# Side chains at the interface of a minibinder and TTE1963

The target was the probable phosphatase TTE1963 from Caldanaerobacter subterraneus subsp. tengcongensis.

Target sequence: MKGRMKLRLVLDTHTHTIASGHAFSTIIENAREAFRKGLQLICITDHGPEMPGGPHIYYFGNLKVIPEKIEGVEILKGVEANIMDEEGRIDLPERILKKLDIVIASLHDECFEPSEDVERNTKALINAIKNPYVDIIGHPGNPIYPIDIERVLEAAKEYGKFIEINNSSFVTSRRGSEKICPIIAGKAKEMGVRVAVGSDAHICFDVGRFDEAIRLLEDINMPEELVLNTSVDKVKQYLQEKRKRIGGGQNSWN

Starting minibinder, 92 residues: GRAEQIRQIQELLRKLAAAYPRNEAAYARYRYQLAHGSEAQRKKARREFRRALRAVLHFLVRLMQKTERWGFVRLNARLLKLMAKVNRDFPY

Modelled complex:
């Protein structure tokens, strides 16, 4: 008799360090915890510079000094960029974005005023999705930013982008999201939209903390092929495709 | 100042008070269609209920954040109790 298949996540797409200003671990500490938990890869995705206490743009420009592996764990260099307006502008310029491996774009009330205006919030996310450097829409489902879920997911599908399933939204952050995130994940399954799981760790002990996100994805029987985190090869293949899109097609505004 | 804080809280309370009975009505229609409706009718009613509930959650969470930030302790406690009631009464 075969048992029910369980998701095994081998990478974390969303971690913070002391550079974010309200996180408390170093890159090395995050990598050590990732190794201890059996992760093969983590993304270092500190807040963009418009977050109060966030790092200066200079930080992102120098991430190249970080080795590709630390303590046996592969390190991708990234950002959790702040979406600044309904045009989907984010708080890092193209010249810096070009140097990063992975870009999360998120709504934060420090950078984007909460509003009941579904159209405004929806446009902000869709326009961020259209940005060729943006890979993941961070922690959608916060009640302070109501969105047209299907329109956002349609855009994510069309532009080949991931929707984050953020574990922290069920535990410590963005109260009320726990009611909305399951709807987003269920619709993502229906529409064939890929997802990325992030711990949103602000202390190294939370790196790879996926228990609530895994419970959600297993409860809805999310197909493994839609979950980025189940193999490093999936993220490598995505990044190769991204580099071809950006390298073969210059920014159209040039 | 304090007067602007109170105005903002009052505006959000007014919007919550308007959204709440709309959500009650949408939930009642959804419950009815679960019992008596076609698949299409159930799907439509669920969509309308979920939209109405998200409006309630929007205003409620904003109120909880502002009352906590600005030190309206008694109102914040009442809003937390209301959040528990919403979670209990309107399963998503």
């Amino acid at each position: 008799m075969k048992g029910r298949m369980k998701l095994r996540l081998v990478l974390d797409t969303h971690t913070h360090t002391i550079a974010s200003g309200h996180a408390f671990s170093t890159i090395i500490e995050n990598a050590r915890e990732a190794f201890r938990k059996g992760l093969q890869l983590i993304c270092i995705t500190d807040h963009g510079p418009e977050m109060p206490g966030g790092p200066h743009i200079y930080y992102f420009g120098n991430l190249k000094v970080i080795p590709e592996k630390i303590e046996g764990v592969e390190i991708l260099k990234g950002v959790e960029a702040n979406i600044m307006d309904e045009e989907g502008r984010i708080d890092l310029p193209e010249r810096i974005l070009k140097k990063l491996d992975i870009v999360i774009a998120s709504l934060h009330d420090e950078c984007f005023e909460p509003s009941e205006d579904v159209e405004r919030n929806t446009k902000a996310l869709i326009n961020a999705i259209k940005n060729p450097y943006v890979d993941i829409i961070g922690h959608p489902g916060n009640p302070i930013y109501p969105i047209d879920i299907e329109r956002v997911l349609e855009a994510a599908k069309e532009y080949g982008k991931f929707i984050e399933i953020n574990n922290s939204s069920f535990v410590t952050s963005r109260r009320g999201s726990e009611k909305i995130c399951p709807i987003i994940a269920g619709k993502a399954k229906e529409m064939g939209v890929r997802v990325a799981v992030g711990s949103d760790a602000h202390i190294c002990f939370d790196v790879g903390r996926f228990d609530e996100a895994i419970r959600l994805l297993e409860d809805i029987n999310m197909p493994e092929e839609l979950v980025l985190n189940t193999s490093v090869d999936k993220v490598k293949q995505y990044l190769q495709e991204k580099r071809k899109r950006i390298g073969g097609g210059q920014n159209s505004w040039n | 100042g304090r007067a602007e804080q109170i105005r903002q809280i009052q505006e959000l309370l007014r919007k919550l008070a308007a959204a709440y009975p709309r959500n009650e009505a949408a939930y009642a229609r959804y419950r009815y269609q679960l019992a008596h409706g076609s698949e299409a009718q159930r799907k439509k009613a669920r969509r309308e209920f979920r939209r109405a509930l998200r409006a309630v959650l929007h205003f409620l969470v904003r109120l909880m954040q502002k009352t906590e930030r600005w030190g309206f302790v008694r109102l914040n406690a009442r809003l937390l109790k209301l959040m528990a009631k919403v979670n209990r009464d309107f399963p998503y």

All structures and effects described here were computed, and none was confirmed by experiment.

## The margins of helices 2 and 3

R46D, in the binder's helix 2, was predicted to make it far less sticky toward the target. R46 had no consistent partner on the target, and with aspartate there the binder could not be placed reliably. The substitution reversed a charge, but the contacts did not explain the loss. The starting sequence remained the working design.

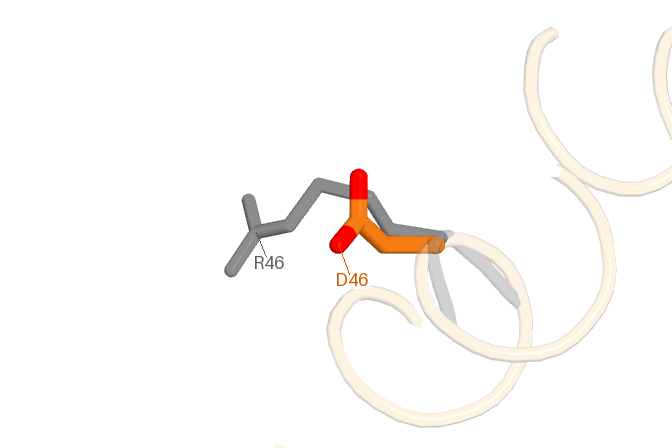
R46D overlaid on the earlier pose, with the old side chain gray and the new one orange; target residues, blue in these close-ups, are too distant to appear here. Here and below, any dashes link polar atoms that lie close in one sampled model; only those that persist from model to model count as bonds in the text.

The N87Q variant, in helix 3, brought a large loss of predicted affinity. N87 had only grazed the target's K179, and the variant had no dependable binding arrangement. Glutamine keeps the amide but adds a methylene group, so the extra length may have been hard to accommodate.

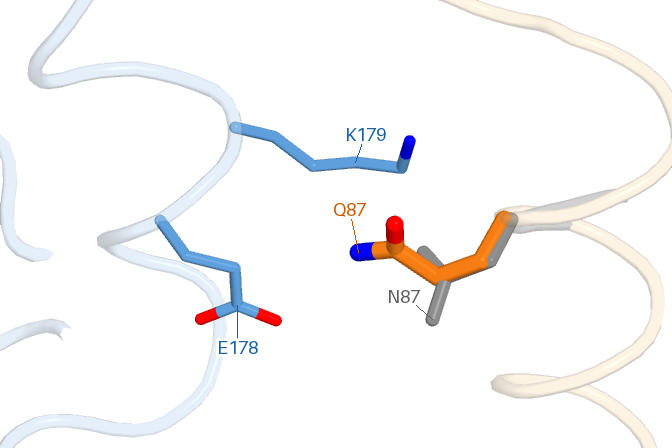
N87Q overlaid on the earlier pose, beside target residues E178 and K179.

L80F, also in helix 3, appeared highly detrimental to modelled binding. The leucine had lightly brushed the target's R175, whereas phenylalanine left the binder's placement uncertain. A rigid ring may have been too bulky for this spot.

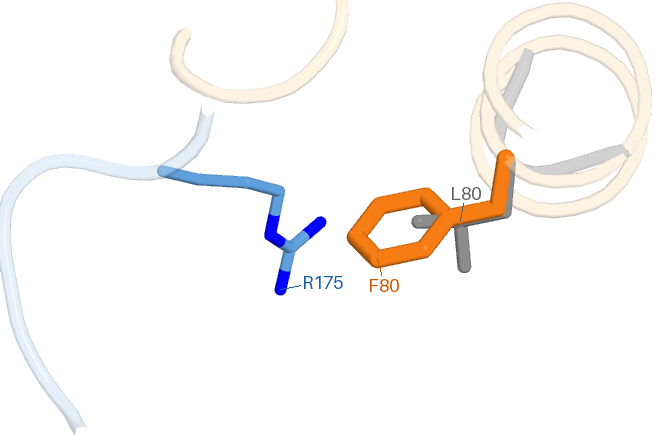
L80F overlaid on the earlier pose, beside the target's R175.

## The face of helix 2 and neighbouring helix 3

For R62K, in helix 2, the predicted outcome was a steep drop in affinity. R62 had rested against the target loop residues P114 and I144, and no convincing complex formed with lysine. Since both side chains are positive, arginine's reach or its flat guanidinium group probably mattered beyond charge alone.

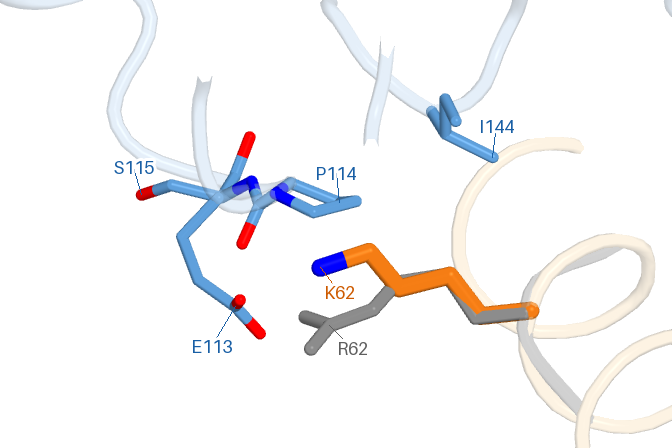
R62K overlaid on the earlier pose, with target residues E113, P114, S115 and I144.

In the presence of H58A, computed binding appeared greatly diminished. H58, on helix 2, had nestled against the target's S115, E116, I144 and P146, and hydrogen-bonded to the backbone of E116, P143 and I144. Alanine's methyl group can neither fill that space nor make those bonds, which may be why the variant found no reliable fit.

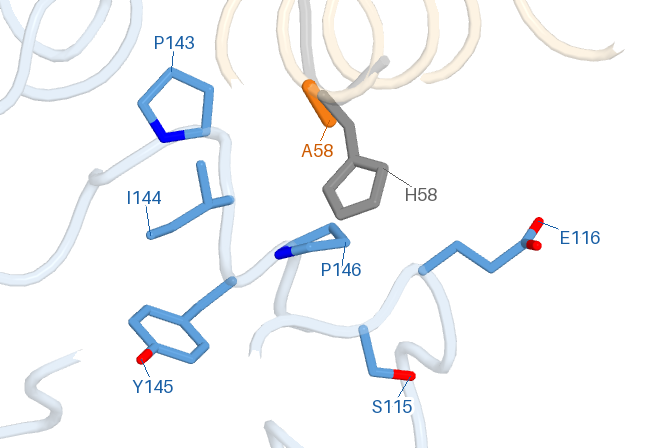
H58A overlaid on the earlier pose, with target residues S115, E116 and P143 through P146.

The short version for L80Y was that much worse binding was expected. Leucine's slight contact with the target's R175 gave way to a complex too uncertain to interpret. Tyrosine fared like phenylalanine, suggesting that this helix 3 position had little room for an aromatic ring, with or without a hydroxyl.

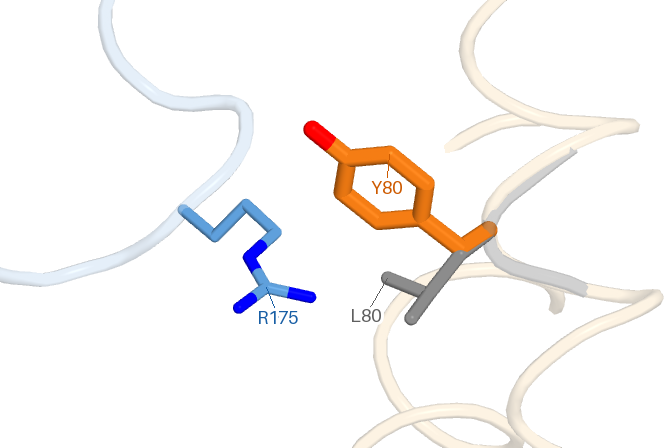
L80Y overlaid on the earlier pose, beside the target's R175.

H58Q left the binder far less sticky in the prediction. Histidine had bridged the target loops carrying E116 and I144, but the glutamine variant could not be positioned with any certainty. Glutamine can also form hydrogen bonds, so polarity alone seemed insufficient, and the ring's shape may have counted.

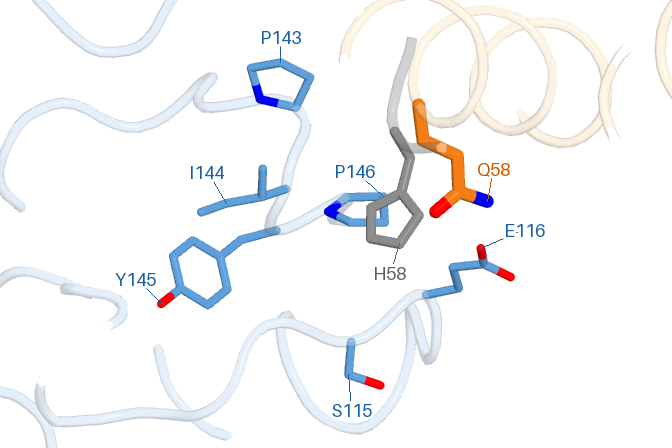
H58Q with target residues S115, E116 and P143 through P146.

The F59K variant, in helix 2, showed a sharp fall in predicted affinity. F59 had lain against the target's E116. Lysine might seem a natural partner for that glutamate, yet no trustworthy arrangement emerged. The broad surface of the ring was perhaps more useful than an opposite charge.

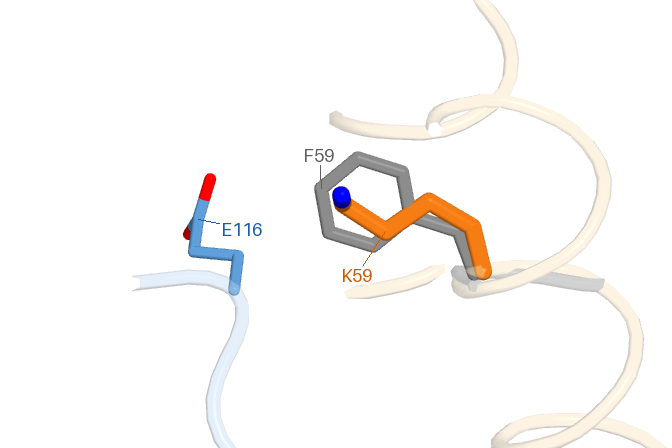
F59K overlaid on the earlier pose, beside the target's E116.

Q65W, farther along helix 2, appeared very harmful to modelled binding. Q65 had just skimmed the target's D109 and I144, and with tryptophan the binder's position was unresolved. The much larger side chain may have crowded this edge. The working design was still the starting sequence.

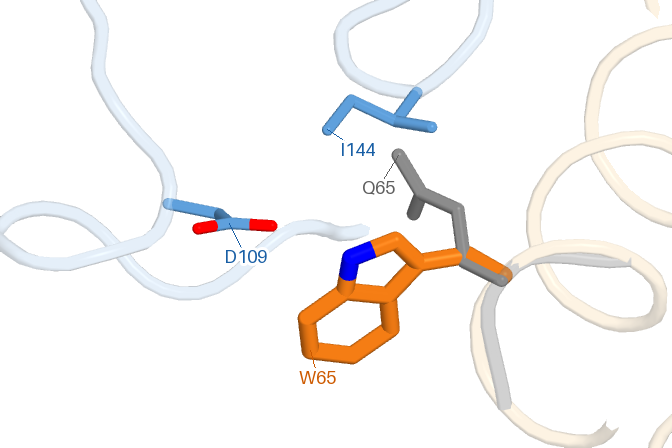
Q65W overlaid on the earlier pose, with target residues D109 and I144.

For H58Y, the predicted outcome was a large gain of affinity. Tyrosine kept histidine's contacts with the target's S115, E116 and I144, including the hydrogen bond to the E116 backbone. It gave up the contact with P146 and the backbone bonds to P143 and I144.

Elsewhere, the binder's R62 gained a salt bridge to the target's E113, and its F90 gained a backbone hydrogen bond with the target's K179. The binder's K15 stopped pressing against E116. Taken with the alanine and glutamine variants, this suggested that position 58 favored a ring, and that a larger one seated the whole binder better. H58Y entered the working design.

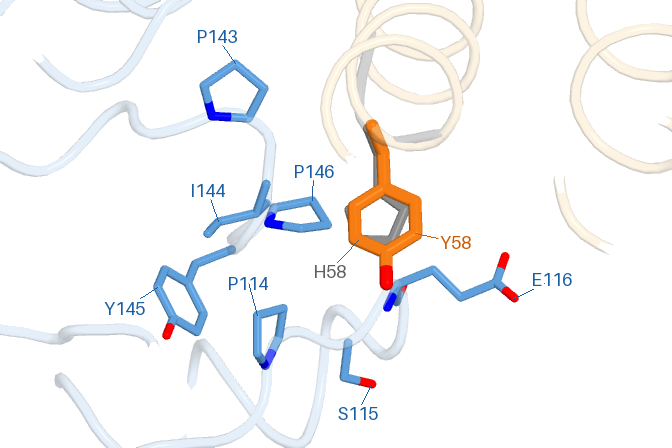
H58Y with target residues P114 through E116 and P143 through P146.

## Around the target's K187 and R175

With R46D added to the working design that now carried Y58, predicted binding appeared enhanced. Where arginine had lacked a consistent partner, aspartate just reached K187 on a target helix, placing a negative charge near a positive one. The binder's R50 gained a salt bridge to the target's E150. The target's K179 gained a backbone hydrogen bond with the binder's N87 and lost contact with its Y92.

This same substitution had been strongly unfavorable in the starting design. The two backgrounds differed only at position 58, so aspartate's benefit seemed to depend on the fit that tyrosine provided. R46D was carried forward.

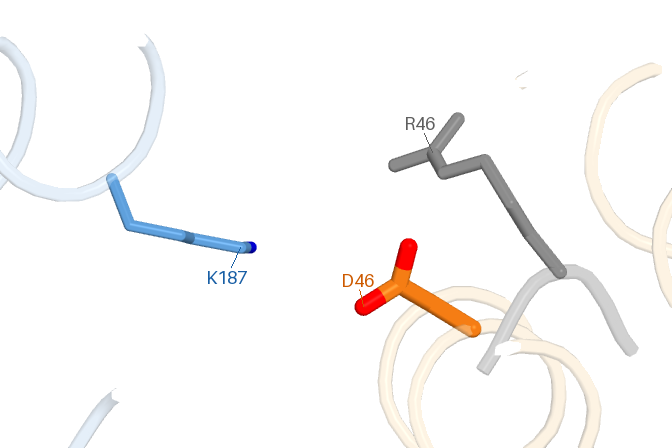
R46D beside the target's K187.

In short, L80N was expected to leave binding about the same. Leucine, which by now leaned on the target's R175, was replaced by a small amide that hydrogen-bonded to it. Meanwhile, the binder's M64 lost its own contact with R175. The new bond may have roughly offset the lost packing, and the working design kept L80.

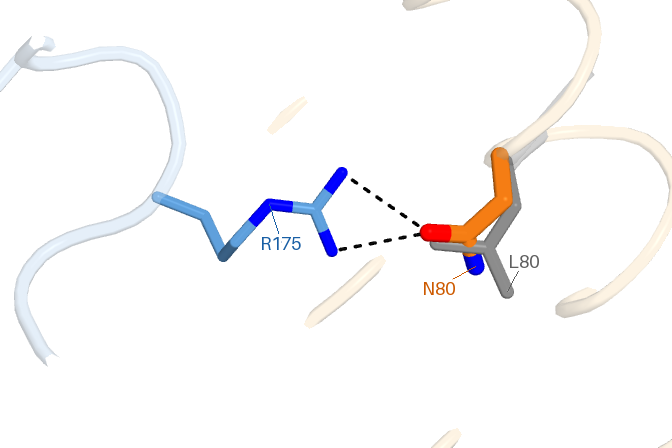
L80N beside the target's R175.

D46L made the modelled binder less sticky toward the target. Aspartate's light contact with the target's K187 disappeared, and leucine found no lasting partner. The binder's R50 lost its salt bridge to the target's E150, and its R54 came away from the target's V118.

The binder's Y92 did regain contact with the target's K179, and R50 no longer sat near the like-charged K187, but these changes apparently did not compensate. With Y58 present, aspartate had outperformed both arginine and leucine, perhaps because it eased the crowding of positive charges here. D46 stayed.

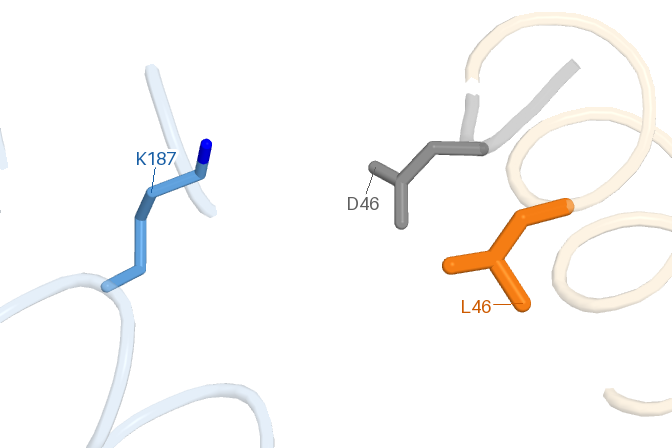
D46L beside the target's K187.

## Helix 2 along the target's P146 to D148 loop

The R54Q variant gave a large gain in predicted affinity. In the working design, R54 had lain against the target's V118 and P146 and hydrogen-bonded to the backbone of I147. Glutamine preserved the P146 contact and the I147 bond but no longer reached V118.

The binder's R51 took over at V118 and formed a salt bridge with the target's D148. The binder's R50 also settled against the target's K187, while its L80 drew away from the target's R175. A shorter, neutral side chain may have kept the useful backbone bond while making room for a neighbouring arginine. R54Q joined the working design.

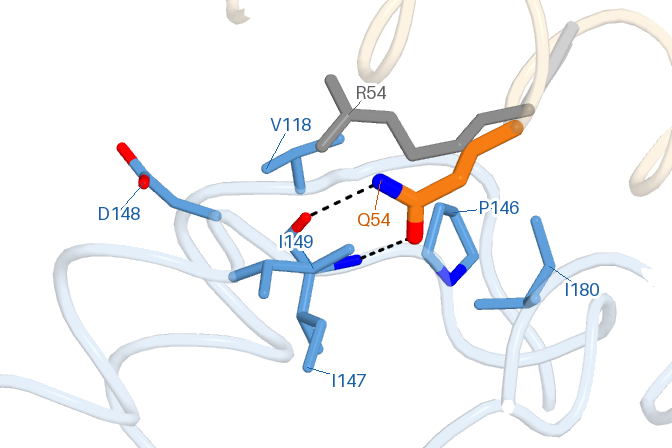
R54Q with target residues V118, P146 through I149, and I180.

## The interface as a whole

The best design combined H58Y, R46D and R54Q. It was predicted to bind far better than the start, and its interface was modelled with confidence.

Final sequence: GRAEQIRQIQELLRKLAAAYPRNEAAYARYRYQLAHGSEAQRKKADREFRRALQAVLYFLVRLMQKTERWGFVRLNARLLKLMAKVNRDFPY

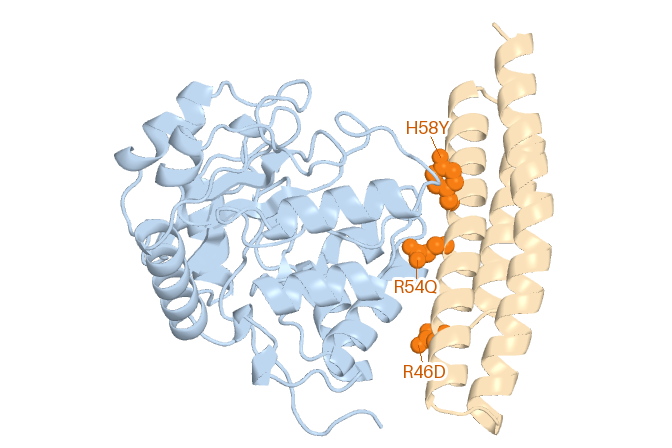
The final complex, with the target pale blue, the binder pale orange and the side chains changed by R46D, R54Q and H58Y as orange spheres.

The predictions favored a binder whose helix 2 carried most of the interface. At its centre, position 58 did best as tyrosine, spanning the target's P114 to E116 loop and the loop containing I144 and P146. Around it, the binder's hydrophobic L57 and V61 covered the target's P143, its F59 met the target's E116, and its R62 lay against the target's P114 and I144. Outside that helix, the binder's N87 and F90 made backbone hydrogen bonds with the target's K179.

Earlier in helix 2, the predictions favored well-placed polar groups. Glutamine at 54 bonded to the target's I147 backbone, while arginines at 50 and 51 paired with the target's E150 and D148. Aspartate at 46 ended in a salt bridge with the target's K187, though it helped only once Y58 was present.

The choices to avoid, at least in the starting background, were alanine or glutamine at 58, lysine at 59 or 62, glutamine at 87, and bulky aromatics at 65 or 80. With tyrosine at 58, the predictions preferred an acid over arginine or leucine at 46, and then a neutral amide over arginine at 54.